# Side-chain swaps in a minibinder against a DUF2846 domain-containing protein

The target is a DUF2846 domain-containing protein from a Chloroflexota bacterium, possibly a single domain of it. The binder has 91 residues. All structures and binding effects here are computed, not measured.

Target: MAEATLRLSRVGSLLNIGGLSEKAWNITIDGRLVGSIAKKETVEVAVTPGQHALRLGRGRHISPLCTFDAADAELVSYACHAPRFWPFWVAAMIKPDLWITLERS

Starting binder: MREALERLWREMERLARKYSRELRRARSVEDEVALGRRLAEETYDYTMRNVYDELKDDEDFKGIMKQFEEDFDSGDEEFFRGTYRFFRALA

Folding the sequences together gives this model.
Amino acid sequence: MAEATLRLSRVGSLLNIGGLSEKAWNITIDGRLVGSIAKKETVEVAVTPGQHALRLGRGRHISPLCTFDAADAELVSYACHAPRFWPFWVAAMIKPDLWITLERS
Amino acid sequence: MREALERLWREMERLARKYSRELRRARSVEDEVALGRRLAEETYDYTMRNVYDELKDDEDFKGIMKQFEEDFDSGDEEFFRGTYRFFRALA
């Protein structure tokens, strides 16, 4: 069984709300901290083939929980970013899992 | 804190309904900028009157307010047109 790879790319922003843009975000896979991703960084994490749950966060600023299936030797890619426009910042204040967006890419 | 933010969101929805006809009739960049400016101003005024005291010490809220004020004061057309488009879609 060949190991799969999760690739995370964090899109940078010139906007700095509450310092979120400047902080590294923790990478949690299947409930375990596996690393962090800094501004404009790309991080790759080896995962076993099968289903996994991914969440990014720093303190109260979190992403939705995203599940994915990884085939043998598959590269699974996500992009992540913080909100970029003021109405979305308000939405994130109401629902904390909107502070970090995760999108399969 | 959540209650105040939900009141703010409901006010944004109310503003979209209040200006729905004007939002649909805008045909020029100037119309969009003018409506966007007005909507941003009214949202800001509501926030300062009805929300600010509950949230003024929150770091995220402080950052949002600072960035909003900087964008508004810069006169950036993209900020106002983006505000127009958000409210147009919400209407």
């Amino acid at each position: 069984m060949a190991e799969a790879t999760l690739r995370l790319s964090r899109v940078g922003s010139l906007l700095n709300i509450g310092g979120l843009s400047e902080k590294a975000w923790n990478i949690t896979i299947d409930g375990r901290l596996v690393g962090s991703i800094a501004k404009k960084e790309t991080v790759e994490v080896a995962v076993t083939p099968g289903q996994h749950a991914l969440r990014l966060g720093r303190g109260r600023h979190i992403s939705p929980l995203c599940t994915f299936d990884a085939a043998d030797a598959e590269l699974v890619s996500y992009a992540c970013h913080a909100p970029r426009f003021w109405p979305f910042w308000v939405a994130a204040m109401i629902k904390p899992d909107l502070w970090i967006t995760l999108e399969r890419s | 804190m959540r209650e105040a933010l939900e009141r703010l969101w409901r006010e944004m929805e109310r503003l979209a309904r209040k200006y729905s006809r004007e939002l649909r009739r805008a045909r020029s960049v100037e119309d969009e900028v003018a409506l966007g400016r007005r909507l941003a101003e009214e949202t800001y005024d509501y926030t300062m009157r009805n929300v600010y005291d509950e949230l003024k010490d929150d770091e995220d809220f402080k950052g949002i307010m600072k960035q909003f004020e900087e964008d508004f004061d810069s006169g950036d057309e993209e900020f106002f047109r983006g505000t127009y488009r958000f409210f147009r879609a919400l209407a």

The target's site is largely hydrophobic. It comprises helical residues W86, P87, F88, W89, V90, A91, M93 and I94, and loop residues L14 to G18, R60, H61, F85 and W99. Each mutant is built on and compared with the running best, initially the starting binder.

## I64P+G82E

With I64P+G82E, predicted binding is much stronger. In binder helix 3, I64 lies against target I17, W89 and M93, whereas proline keeps W89. In helix 4, glutamate rests on target F85, which glycine only grazes.

Target W89 loses binder Q67 but gains F61, M65 and a backbone hydrogen bond with D60. This suggests a better seating of its indole ring, though neither swap can be credited alone. The mutant becomes the running best.

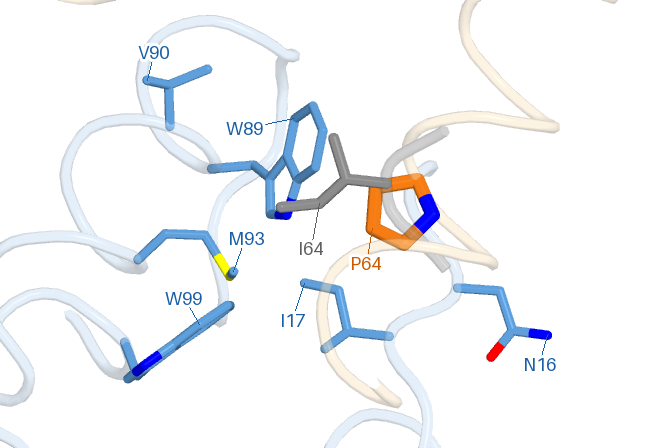
I64P near target I17, W89 and M93, with the old side chain gray, the new one orange and target residues blue. These views use one predicted model apiece and draw its polar contacts as dashes; only those that persist from model to model count as bonds in the text.

## L8I

L8I is predicted to weaken binding sharply. L8, in binder helix 1, meets target V90, and the mutant has no reliable placement. Isoleucine is equally hydrophobic but branches nearer the backbone, which may spoil the fit.

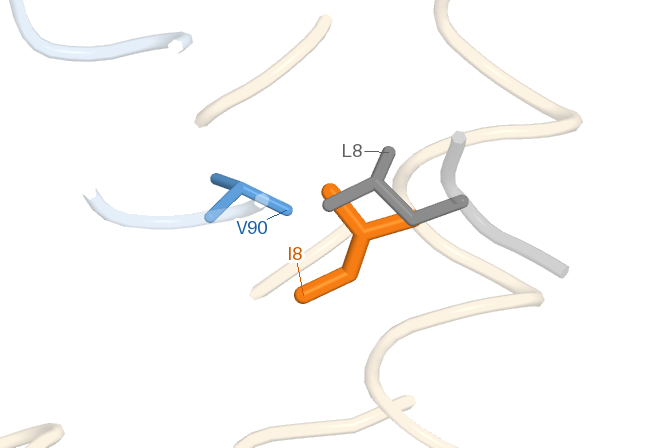
L8I beside target V90.

## W9M+T43I

Computed binding goes far down with W9M+T43I. Binder W9 covers target V90, A91 and I94, while T43 in helix 2 touches target W86. No dependable bound structure emerges. Losing the broad ring or crowding the target tryptophan could each be responsible.

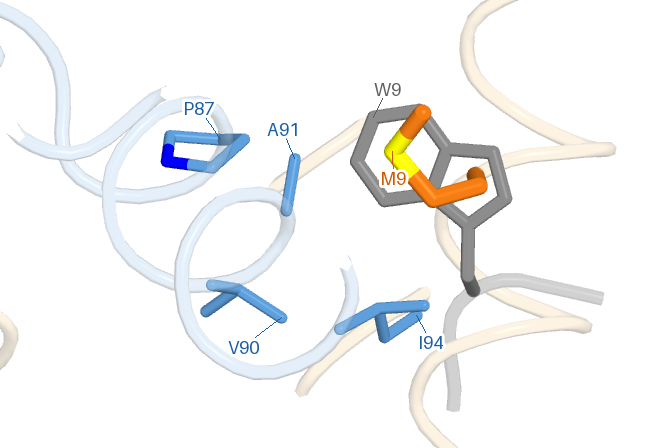
W9M with target P87, V90, A91 and I94.

## D58Y

The modelled interaction gets much weaker with D58Y, and the binding position becomes uncertain. This binder loop aspartate forms a salt bridge with target R60 in the starting design, but only brushes target M93 in the running best. So slight a contact does not explain the loss, which may reflect a changed loop shape or charge.

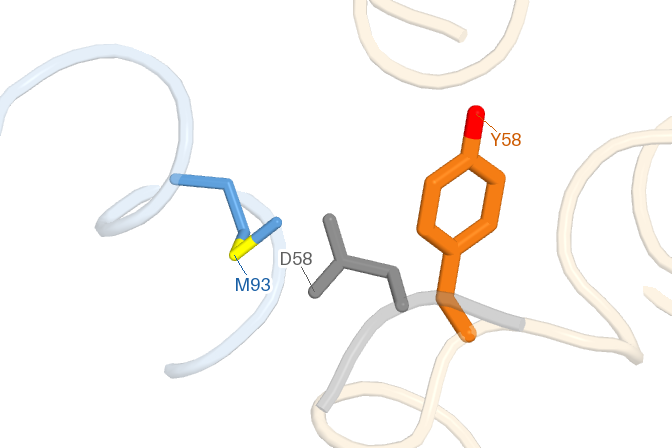
D58Y near target M93.

## E6P+D60H

For E6P+D60H, predicted binding is far weaker, with no settled arrangement. Binder E6 skims target I94, and proline could distort helix 1 there. Binder D60 forms a salt bridge with target R60, hydrogen-bonds to H61 and W89, and touches M93 and W99. Histidine lacks its negative charge, so either swap could be at fault.

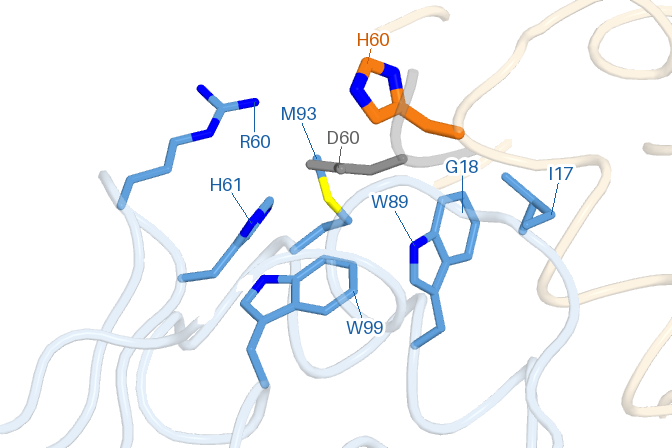
D60H among target R60, H61, W89, M93 and W99.

## F61I

F61I is predicted to weaken binding greatly. F61, in binder helix 3, leans on target W89, and the mutant cannot be placed with confidence. A smaller, branched side chain probably cannot replace the contact between aromatic rings.

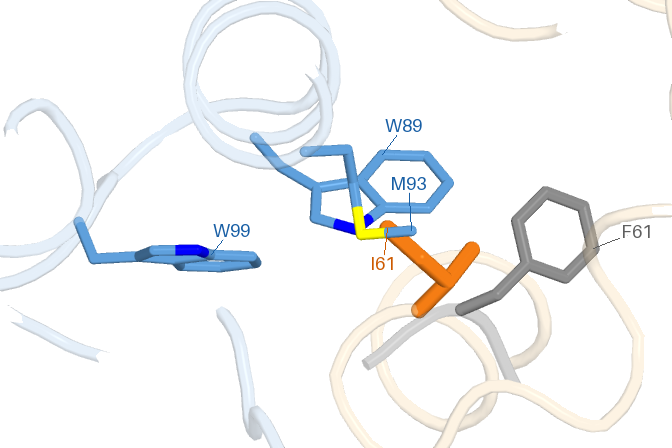
F61I laid onto the earlier design's pose, near target W89, M93 and W99.

## D60Y

Computed binding goes steeply down with D60Y, leaving no trustworthy model of the complex. Like histidine, tyrosine replaces the binder's small carboxylate with a ring. Both results are consistent with a need for a compact acid beside target R60 and H61.

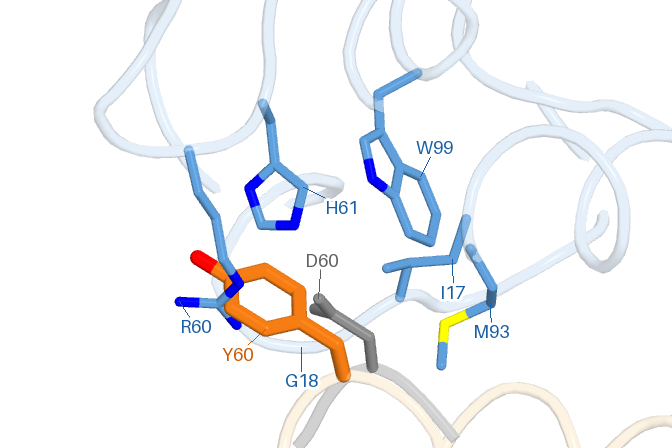
D60Y laid onto the earlier design's pose, near target R60, H61 and W99.

## F61T+F86L

Predicted binding is much weaker for F61T+F86L, whose placement is unresolved. The swaps remove the binder rings that meet target W89 (F61) and target P87 and F88 (F86). Given the isoleucine result at position 61, threonine may be enough to cause the loss.

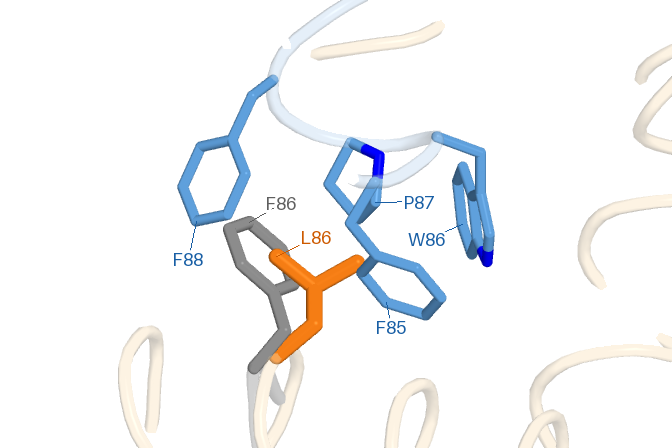
F86L laid onto the earlier design's pose, with target F85, W86, P87 and F88.

## G63H+F86I

With G63H+F86I, the modelled interaction gets far weaker, and no clear binding mode remains. Binder G63 just reaches target N16, where histidine may lack room. Isoleucine again removes the ring facing target P87 and F88. That ring may matter, but position 86 is never changed alone.

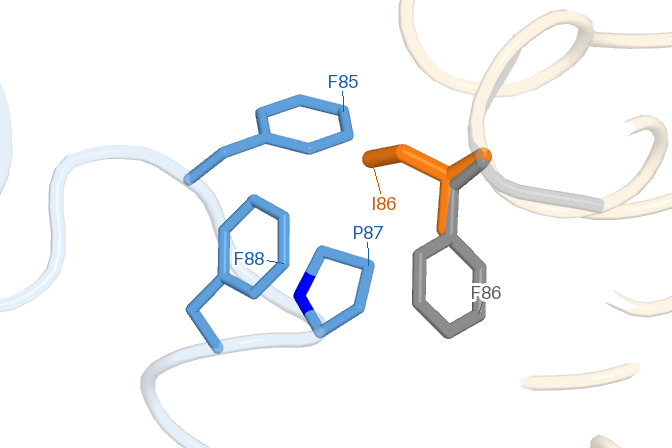
F86I laid onto the earlier design's pose, with target F85, P87 and F88.

## L5A

L5A is predicted to strengthen binding. In binder helix 1, alanine keeps leucine's contacts with target M93 and I94. Binder M12 now reaches target V90, and target M93 exchanges binder D60 for F61. The smaller side chain may let the helices settle more snugly. This mutant becomes the running best.

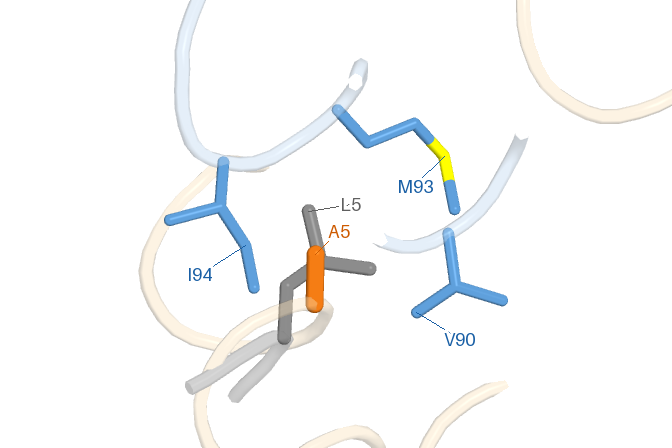
L5A facing target V90, M93 and I94.

## R2M+E13R

Computed binding is about the same with R2M+E13R. In binder helix 1, R2 touches target I94 but methionine does not, and position 13 has no lasting target contact either way. Binder A5 loses target I94 while D60 gains target I17, changes that may offset each other. The swaps are not kept.

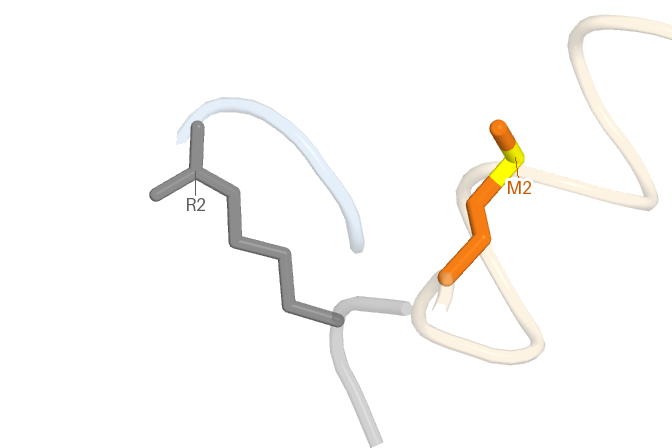
R2M, with the old binder laid onto the new pose and no target residue close enough to draw.

## F79Y

Predicted binding is far weaker with F79Y, and the complex is poorly defined. F79, in binder helix 4, nestles against target F85 and W86. Tyrosine adds only a hydroxyl, which may lack space or a hydrogen-bond partner among these rings.

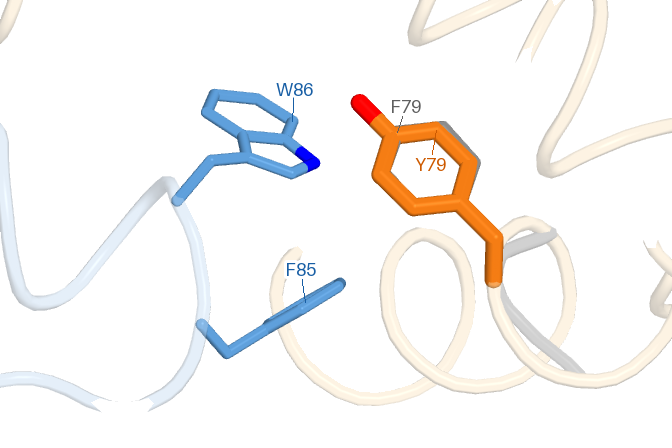
F79Y laid onto the earlier design's pose, beside target F85 and W86.

## F68L

F68L makes the modelled interaction much weaker. Both phenylalanine and leucine at this position in binder helix 3 touch target W86, so the contacts alone do not explain the drop. Leucine may cover the indole less fully or support the binder's core less well.

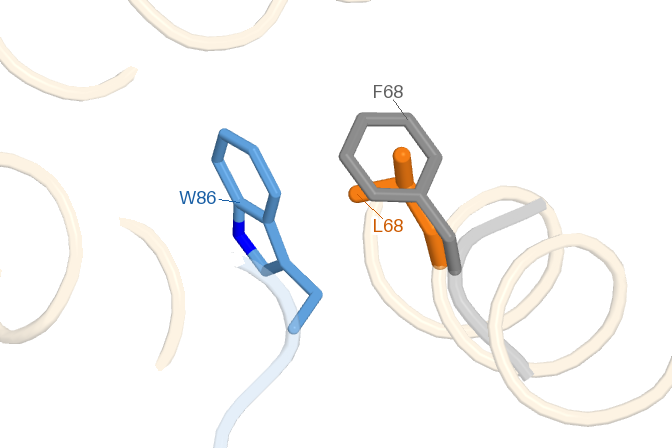
F68L against target W86.

## D58Y+R85A

Computed binding goes sharply down with D58Y+R85A, and no convincing placement is found. Neither binder D58 nor R85, in helix 4, touches the target consistently in the running best. D58Y already causes a large loss alone, so the effect of R85A is unknown.

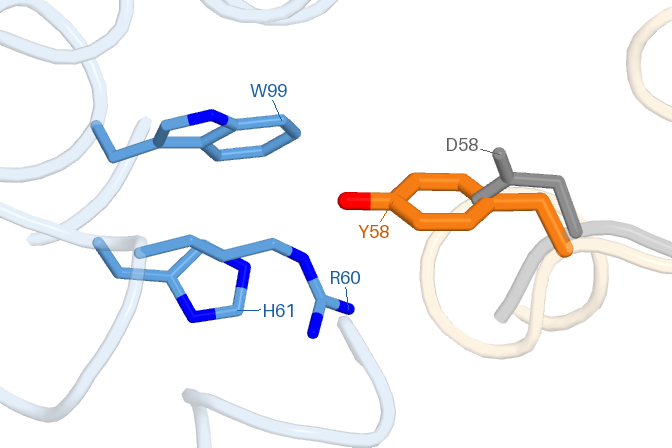
D58Y laid onto the earlier design's pose, near target R60, H61 and W99.

## D58Y+Y84F

D58Y+Y84F is predicted to weaken binding severely, again leaving the complex uncertain. Binder Y84, in helix 4, also lacks a persistent target contact. Removing its hydroxyl does not rescue the loop swap.

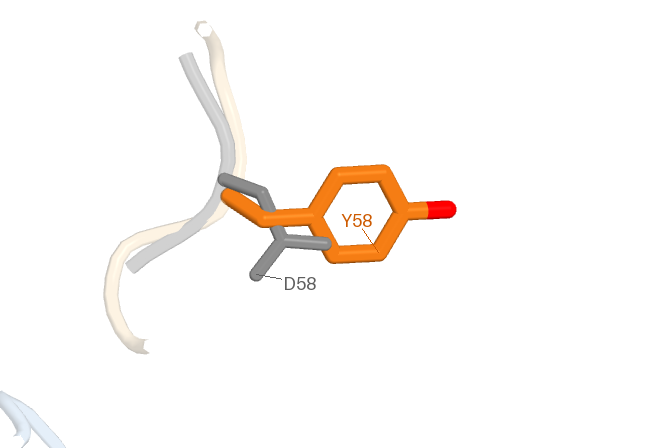
D58Y laid onto the earlier design's pose, with no target residue close enough to draw.

## D58Y+T83W

For D58Y+T83W, predicted binding is much weaker, with no credible bound position. T83, in binder helix 4, hydrogen-bonds to target W86. Tryptophan removes its hydroxyl and adds bulk, but any cost cannot be separated from that of D58Y.

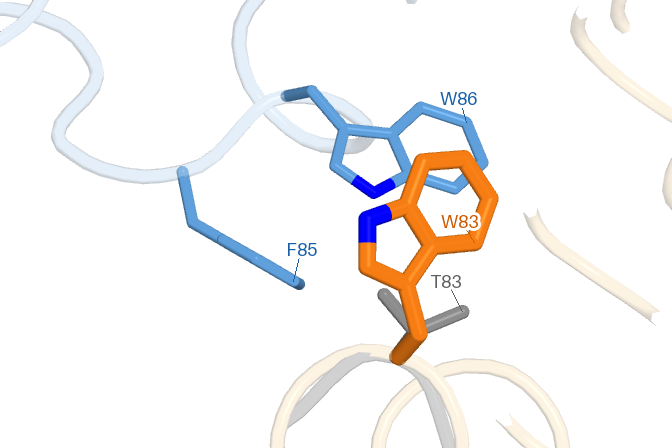
T83W laid onto the earlier design's pose, beside target F85 and W86.

## The final design

The best design overall carries L5A+I64P+G82E, and its predicted binding is much stronger than the starting binder's.

Final binder: MREAAERLWREMERLARKYSRELRRARSVEDEVALGRRLAEETYDYTMRNVYDELKDDEDFKGPMKQFEEDFDSGDEEFFRETYRFFRALA

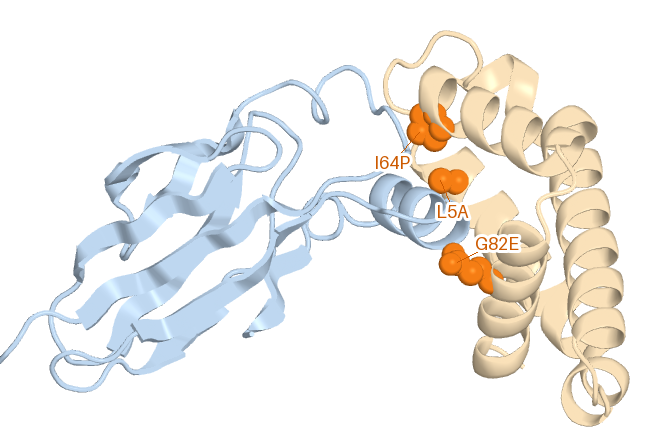
The whole final complex, with the target pale blue, the binder pale orange and side chains that differ from the start as orange spheres.

## What the target wants

The predictions favor closely fitted nonpolar side chains around the target's hydrophobic helix. Single swaps support binder phenylalanines at 61 (against target W89 and M93), 68 (target W86) and 79 (target F85 and W86). They also support leucine at 8 (target V90) and a small alanine at 5 (target M93 and I94).

Binder P64 and E82, against target I17, W89 and F85, are favored as a pair. Binder W9, T43, T83 and F86 make interface contacts too, but are never tested singly. At the polar edge, the predictions favor aspartate at binder position 60, facing target R60 and H61.

They disfavor tyrosine at binder positions 58, 60 and 79, isoleucine at 8 and 61, and leucine at 68. Even conservative swaps can cost much predicted binding here, which suggests that shape matters as well as hydrophobicity.